The starting design is a 124-residue nanobody that sits against a bacterial SMI1/KNR4 family protein mainly through CDR2, with a smaller contribution from CDR3.

Target sequence: MAYFDDLAPCSYFPAGQDSLLAVGWLEQGHLFTQGLVNEDVFEALVRLCVNPWQPVAFAGRHACALCRFSGGPGALVYRDMTVSFGGANVFIPGTERVFVAPTLVVHYIDAHGYAPPREFLDAVMGCPEMRSLAYLKALKARGLTAFR

Starting nanobody: QWQLVESGGGLVQAGGSLRLSCTASGRTISGVGMGWYRQTAGNEREWVAYIYLFGSTDYADSVKGRFTISRDNAKNTVYLQMNSLKPEDTAVYYCAAAAGGIDSPGDLGGLDSWGQGTPVTVSS

This is the structural model for those sequences.
């Protein structure tokens, strides 16, 4: 898994890089902002991560490096939702750009007290239903149409 | 600033079950990471189970499938359901809390509140 500072351009993907800002690309030995995320926002983010739109298939990393003792879970179960970790990422339309986070972001919040940037959390609350026409139009409006 | 009190320990036959309780006073457990730890004579405390800030759980390999951690925010209480108990589960069991997130449940330095312990003896 690659490391990026929060809100840095995300170069993990082969195309669309001008439109993408990294959120939650954490790594052992790099500081991250800590705090408690509001439960309504956490639930909304988990819901978006259950079956996220994937413009390209990647073989991703599966383990949380911050969970040294346990190696971390392969999934998060929250209420009636399951988020699988690994190669999946969530794309969240912001005001002008698109935020991209690994689905591990929900584990970082729940286990490690990671506090994502406020503008990402605001975008989560305003995000259309995952994979809906409104969602895809929001991504296109911010310059993310398809990886080619 | 707050207190954790364990209960439910005792003597049980191998293959039996126990349910430990950890009741907090002085502060709500809502949004607080909490765990169960155990200690045998002559050894350091070892991690058993942990419940994270929003309610996901994790377990030491030695207890997976046999032990379940849960919490009831209305009762301000965390539970450890221990099934299929073995003599090697004999220990003093402690409840502990982290005021914020914890990097690793096995890193005891991240825990800032501990209960007094409740002894569990599993006879063969």
């Amino acid at each position: 898994m690659a490391y990026f500072d929060d809100l840095a351009p995300c170069s993990y993907f082969p195309a669309g890089q001008d439109s993408l800002l990294a959120v939650g690309w954490l790594e052992q030995g790099h500081l991250f902002t800590q705090g408690l995320v509001n439960e309504d926002v956490f639930e909304a983010l988990v819901r978006l991560c259950v079956n996220p739109w994937q413009p390209v298939a990647f073989a991703g990393r599966h383990a949380c490096a911050l969970c040294r003792f346990s190696g971390g879970p392969g999934a998060l179960v929250y209420r009636d939702m399951t988020v699988s970790f690994g190669g999946a990422n969530v794309f969240i339309p912001g005001t002008e750009r698109v935020f991209v986070a690994p689905t591990l972001v929900v584990h970082y919040i729940d286990a490690h007290g990671y506090a994502p940037p406020r503008e990402f959390l605001d975008a989560v609350m305003g995000c259309p239903e995952m994979r809906s026409l409104a969602y895809l139009k929001a991504l296109k409006a911010r310059g993310l149409t398809a990886f080619r | 600033q707050w207190q954790l009190v364990e209960s439910g320990g005792g003597l049980v036959q191998a293959g039996g079950s126990l349910r430990l309780s950890c009741t907090a006073s002085g502060r709500t457990i809502s949004g607080v990471g909490m765990g169960w730890y155990r200690q045998t004579a002559g050894n350091e405390r070892e991690w058993v189970a942990y419940i994270y800030l929003f309610g996901s759980t994790d377990y030491a390999d030695s207890v997976k499938g046999r032990f379940t951690i849960s919490r009831d925010n209305a009762k301000n209480t965390v539970y450890l359901q221990m099934n299929s108990l073995k003599p090697e589960d004999t220990a003093v069991y402690y409840c502990a809390a982290a005021a914020g997130g914890i990097d690793s449940p096995g890193d005891l330095g991240g825990l800032d509140s501990w209960g007094q312990g409740t002894p569990v003896t599993v006879s063969s």

Every structure and binding effect described here is predicted by computation, not measured. Residues are numbered sequentially along each chain, without an antibody scheme.

In CDR2, Y52, L53, F54 and S56 gather around the target's helical residue D110. The F54 ring also lies against target L36, V37, E39, F42, Y78 and I109. In CDR3, the I102 backbone hydrogen-bonds to target A111 and H112. Each mutant is compared with the parent sequence, meaning the best design so far.

## Mutant 1

Does G55R/D58H/G106K improve recognition of the target?

No, predicted recognition worsens sharply, and the parent sequence stays. Originally, G55 grazes target D110, G106 grazes target F69, and D58 has no steady partner. The mutant cannot be placed reliably on the target, so its contacts cannot show which swap is responsible.

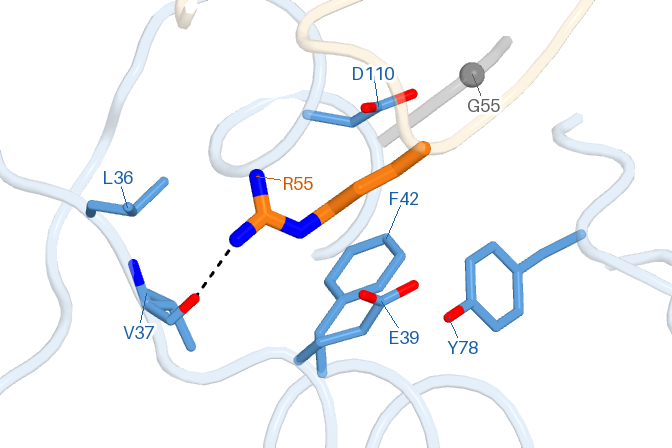
G55R is shown with the old residue in gray, the new one in orange, and target residues including F42, Y78 and D110 in blue. Throughout, dashed lines are the polar contacts of just the one model drawn; some don't hold up in repeat predictions, and the text doesn't count them.

## Mutant 2

What happens to affinity when S30R/F54L is introduced?

Predicted affinity rises, and both swaps are carried forward. Position 30, in CDR1, makes no steady contact before or after. L54 touches fewer residues than phenylalanine but keeps target L36, F42 and the backbone hydrogen bond to D110.

Nearby, binder T57 gains a backbone bond to V77 on a target strand, and S56 gains contacts with target Y78 and D110, while I102 loses both its hydrogen bonds. CDR2 may be settling more favorably against the strand, although neither swap is tested alone.

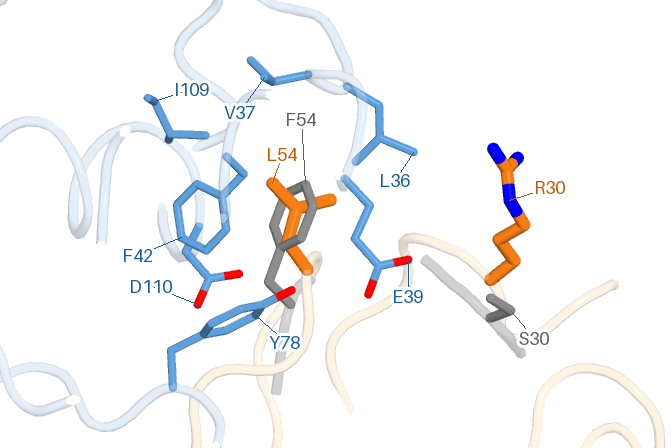
F54L and S30R are shown with target residues including L36, F42 and D110.

## Mutant 3

How does the S56G mutant bind compared with the parent sequence?

It is predicted to bind more tightly and becomes the new parent. Serine rests against target L76 and Y78 and bonds to D110 through both side chain and backbone. Glycine keeps only the backbone bond, but neighboring G55 now forms one to D110 too. Glycine's flexibility probably lets the loop aim more backbone NH groups at this acidic side chain.

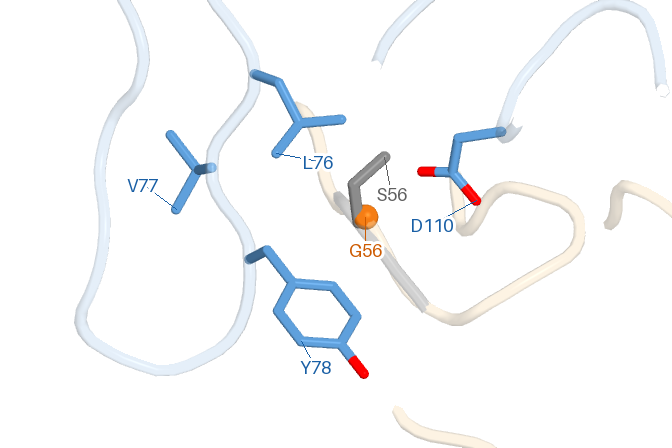
S56G is shown beside target L76, V77, Y78 and D110.

## Mutant 4

If the G56Y mutant were made, would it lose grip on the target?

Yes, its grip is predicted to loosen greatly, so glycine stays. The parent's G56 bonds to target D110 through its backbone, whereas the mutant has no dependable modelled position. An aromatic ring here may crowd the target strand or distort the CDR2 turn.

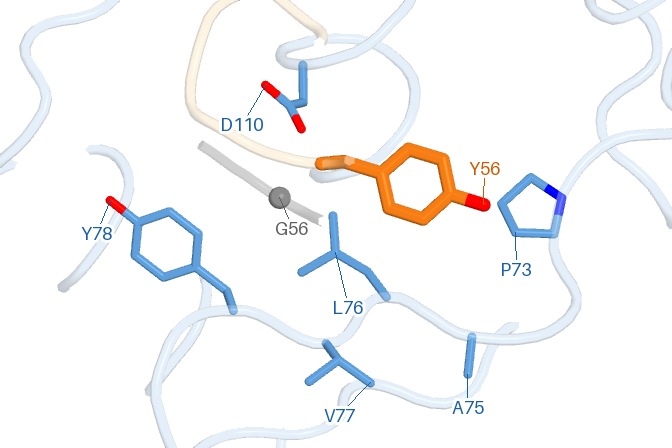
G56Y is shown with target residues including L76, Y78 and D110.

## Mutant 5

Would you expect G56M/T57M/I102L to help the binder engage the target?

No, it is expected to hinder engagement and is not kept. M56 retains the bond to target D110 and adds contacts that include F42, L76, Y78, V83 and V106. M57 keeps its backbone pairing and leans on target V77 and Y78, while position 102 stays marginal. Binder L54, however, loses target L36. More hydrophobic contact does not guarantee a better design, perhaps because accommodating it shifts the loop.

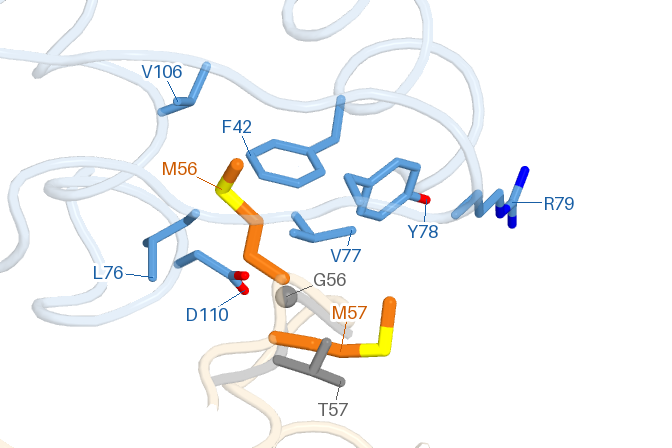
G56M and T57M are shown with target residues including F42, V77, Y78 and D110.

## Mutant 6

Does L54Y/G56S/D103K enhance binding?

No, it reduces predicted binding, and the parent sequence stands. Y54 gives up target L36 but reaches E39, I109 and the V37 backbone. In CDR3, K103 replaces a salt bridge to target R68 with a backbone bond and close contact. S56 bonds to target D110 through its side chain, and I102 regains its original bonds, but the G55 and T57 backbone bonds disappear. Undoing the favorable S56G swap plausibly explains part of the decline.

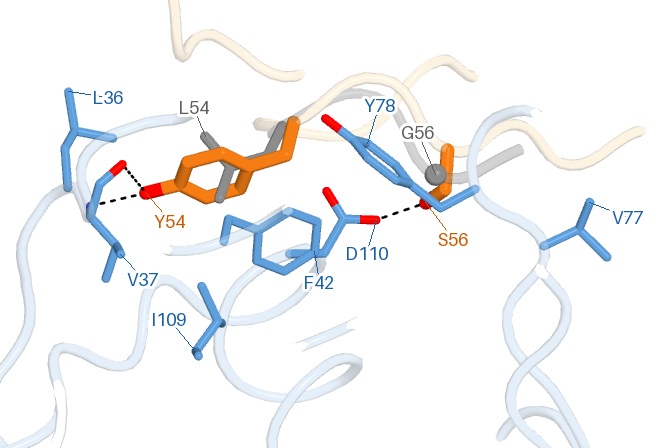
L54Y and G56S are shown with target residues including V37, F42, V77 and D110.

## Mutant 7

Does L54Y/D103F confer better recognition of the target?

No, predicted recognition is about the same, and neither swap is adopted. Y54 again spreads over more of the target than leucine and hydrogen-bonds to its V37 backbone. F103 exchanges target C67 and R68 for L66, and T57 loses its bond to target V77. These gains and losses may roughly cancel.

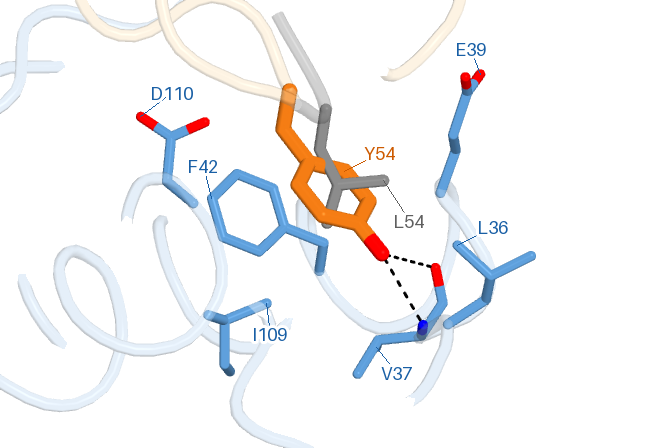
L54Y is shown with target residues including V37, E39, F42 and I109.

## Mutant 8

What happens to affinity when D103F is introduced alone?

Predicted affinity holds roughly steady, so D103 remains. Aspartate lies against target C67 and pairs with the positive charge of R68, whereas phenylalanine only brushes C67 and H112. That salt bridge therefore seems dispensable, as ion pairs exposed to water often are. The result also suggests that L54Y is close to neutral in the previous mutant.

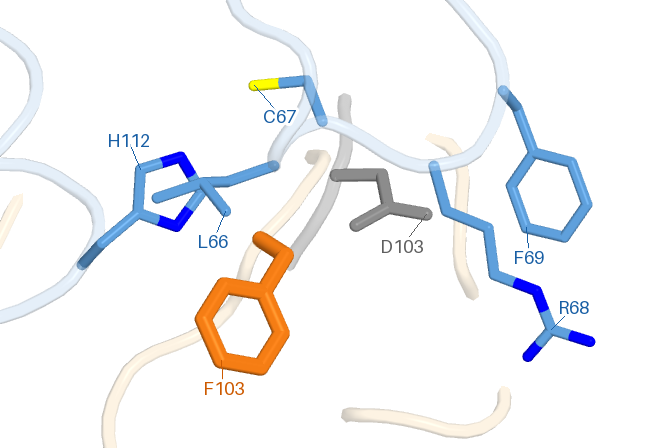
D103F is shown with target residues including C67, R68 and H112.

## Mutant 9

How does the G55K mutant bind relative to the parent sequence?

It is predicted to bind far more weakly and is set aside. Lysine preserves the backbone bond to target D110 and adds contact with F42 and Y78, but binder T57 loses its bond to target V77. Mutant 7 tolerates that same loss, so the larger cost may be strain in a turn suited to glycine, or a charge pressed against aromatic rings.

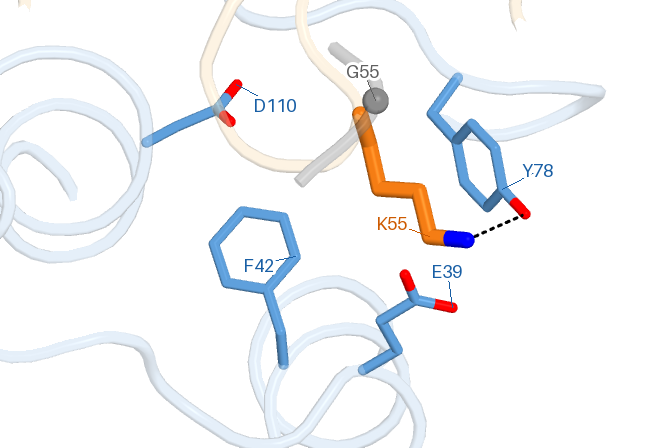
G55K is shown beside target E39, F42, Y78 and D110.

## Mutant 10

Would a G31Y/T57L mutant lose grip on the target?

Yes, its modelled grip loosens, and the parent is retained. In CDR1, G31 only skims target L36, while Y31 rests on both L36 and E39. L57 keeps threonine's backbone bond to target V77. Binder L54 loses its own contact with L36, so tyrosine may compete for that surface, though the two swaps cannot be separated.

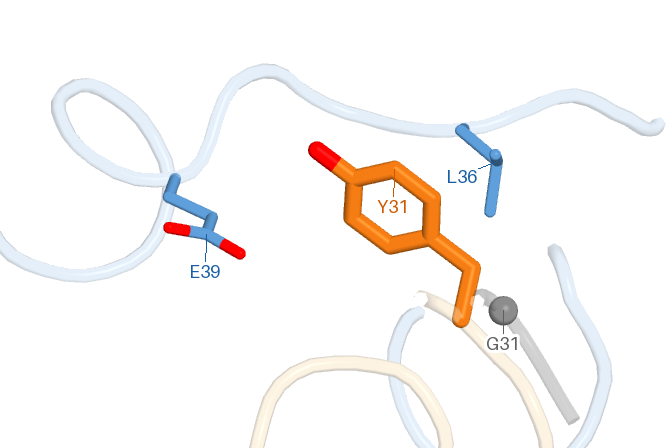
G31Y is shown beside target L36 and E39.

## Mutant 11

Would you expect L53F/D103S/G109D to help engagement?

No, it is predicted to hinder engagement severely and is dropped. F53 keeps leucine's bonds to target D110 and extends onto A111, H112 and G113. S103 loses target C67 and R68, and binder position 109 has no steady contact either way. Since mutant 8 tolerates losing the salt bridge, suspicion falls on the ring at 53 or an effect of G109D on CDR3 shape.

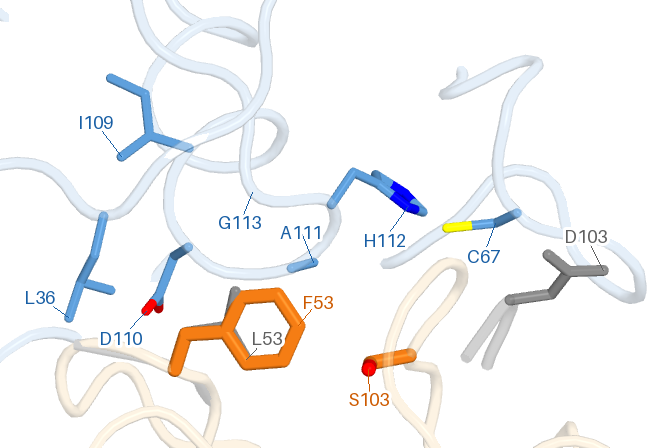
L53F and D103S are shown with target residues including C67, D110 and H112.

## Mutant 12

Does I102S enhance binding to the target?

No, computed binding is essentially unaltered, and isoleucine stays. It makes only glancing contact with target H112, and serine is similarly loose against A111 and H112. Binder D107 gains a salt bridge to target R68 without evident net benefit. The side chain at 102 seems to contribute little.

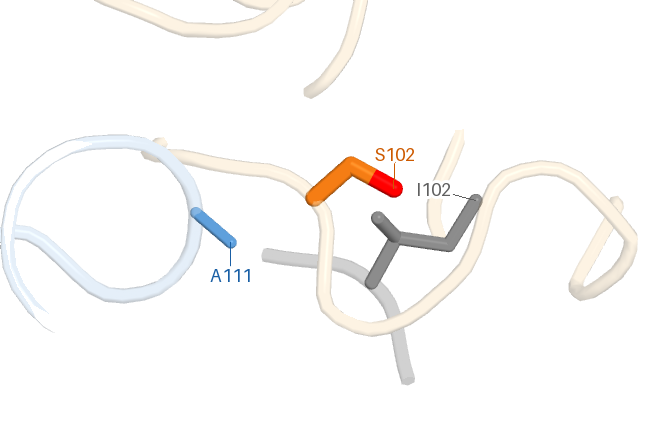
I102S is shown beside target A111.

## Mutant 13

Does L54V/I102L/S104F improve recognition of the target?

Yes, predicted recognition improves, and all three swaps enter the parent sequence. V54 keeps target F42 and the D110 bond while trading L36 for E39, and binder R30 takes up L36. L102 remains peripheral. Where S104 merely grazes target S70, F104 lies against F69.

Binder D103 also gains target H112, and D107 forms a salt bridge with target R68. Pairing two aromatic rings could give CDR3 a firmer foothold on this target loop, but no single swap can be credited.

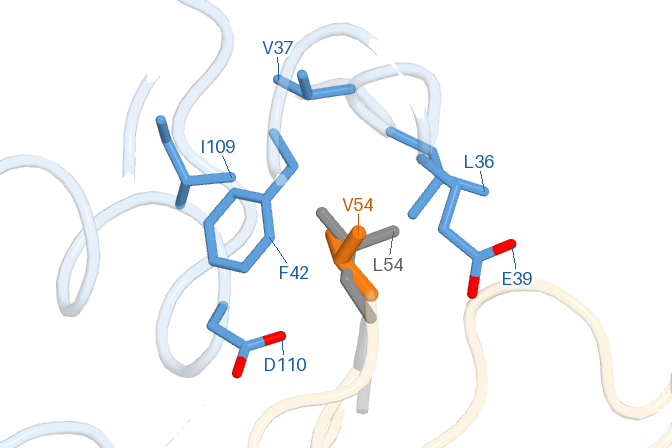
L54V is shown with target residues including L36, E39, F42 and D110.

## Mutant 14

What happens to affinity with Y52W/T57R/F104V?

Predicted affinity falls steeply, so the parent is unchanged. W52 touches target D110 and A111 as tyrosine does, and R57 keeps the backbone bond to target V77. V104 no longer reaches target F69, and the recent D103 and D107 gains vanish. This fits a useful role for F104, although the bulkier CDR2 residues may also cost something.

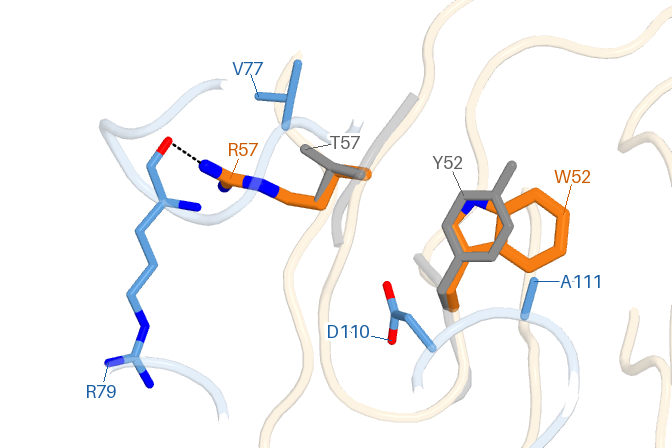
Y52W and T57R are shown with target V77, R79, D110 and A111.

## Mutant 15

How does the G56V/L102Y mutant bind compared with the parent sequence?

It is predicted to bind much more weakly and is discarded. V56 keeps the bond to target D110 and presses against F42, L76 and Y78, while T57 loses its strand pairing. Y102, like leucine, hardly meets the target. The likelier cause is valine, whose branched side chain restricts backbone shapes that glycine adopts easily.

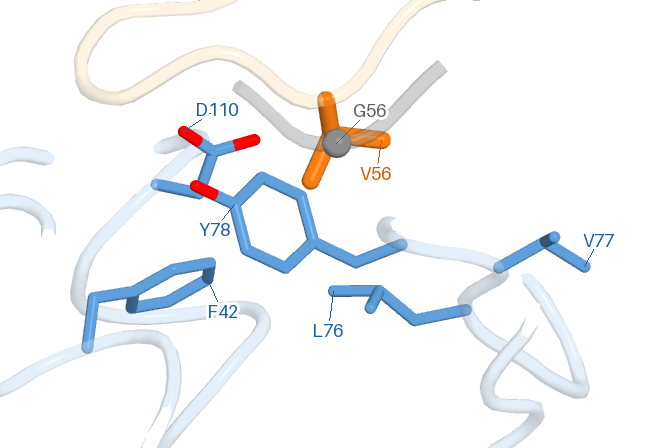
G56V is shown with target F42, L76, V77, Y78 and D110.

## Mutant 16

If R30L/V54E/G55W were made, would the binder lose grip?

Yes, its predicted grip loosens drastically, and the swaps are rejected. In the parent, R30 touches target L36, V54 meets target E39 and F42, and both V54 and G55 bond to target D110. No trustworthy arrangement emerges for the mutant. Glutamate may be repelled by the two acidic target residues, and tryptophan may not fit the turn.

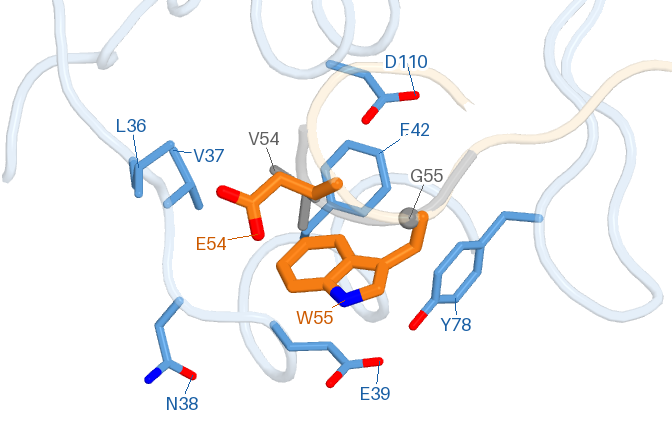
V54E and G55W are shown with target residues including E39, F42 and D110.

## Mutant 17

Would you expect L53Y to help the binder engage the target?

No, it is expected to hinder engagement greatly, so leucine stays. Like phenylalanine in mutant 11, tyrosine keeps the bonds to target D110 and spreads over A111, H112 and G113. Here binder D103 also loses target H112. The contacts do not fully explain so large a drop, but both results suggest that a ring fits poorly against this helix end.

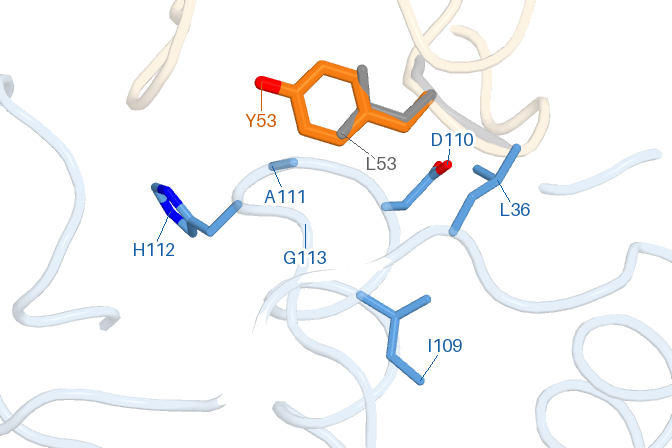
L53Y is shown with target residues including D110, A111, H112 and G113.

## What the target wants

The best design is mutant 13, which carries S30R/F54V/S56G/I102L/S104F relative to the start. It is predicted to bind far better than the starting nanobody, with a confidently modelled interface.

Final sequence: QWQLVESGGGLVQAGGSLRLSCTASGRTIRGVGMGWYRQTAGNEREWVAYIYLVGGTDYADSVKGRFTISRDNAKNTVYLQMNSLKPEDTAVYYCAAAAGGLDFPGDLGGLDSWGQGTPVTVSS

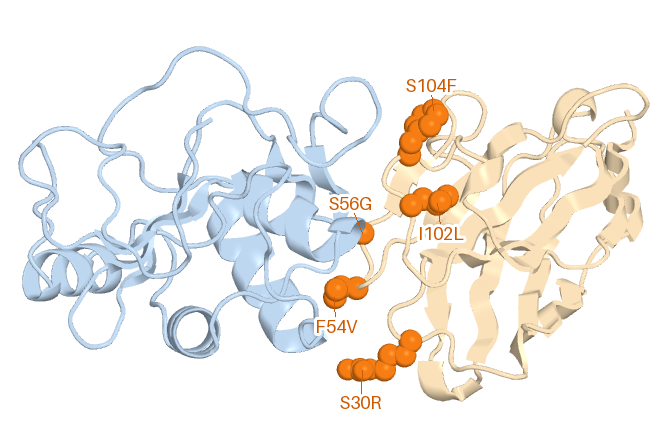
The final complex is shown with the target in pale blue, the binder in pale orange, and side chains that differ from the start as orange spheres.

The predictions favor a binder that surrounds target D110 with backbone hydrogen bonds from CDR2 positions 53 to 56, with Y52 alongside and T57 paired to target V77. That arrangement is best served by leucine at 53 and glycine at both 55 and 56. Position 54 suits a hydrophobic side chain against target F42: leucine and valine appear in improved mutants, and tyrosine seems tolerated.

In CDR3, the favored design places an aromatic residue at 104 against target F69 and an acidic one at 107 beside target R68, while positions 102 and 103 appear more permissive. In CDR1, R30 covers target L36, though its own contribution is untested.

The predictions argue against aromatic rings at 53, side chains at 55 or 56 and, less certainly, a negative charge at 54. Several such swaps add contacts yet weaken predicted binding, so preserving the shape of the CDR2 turn appears to matter more than filling the space around it.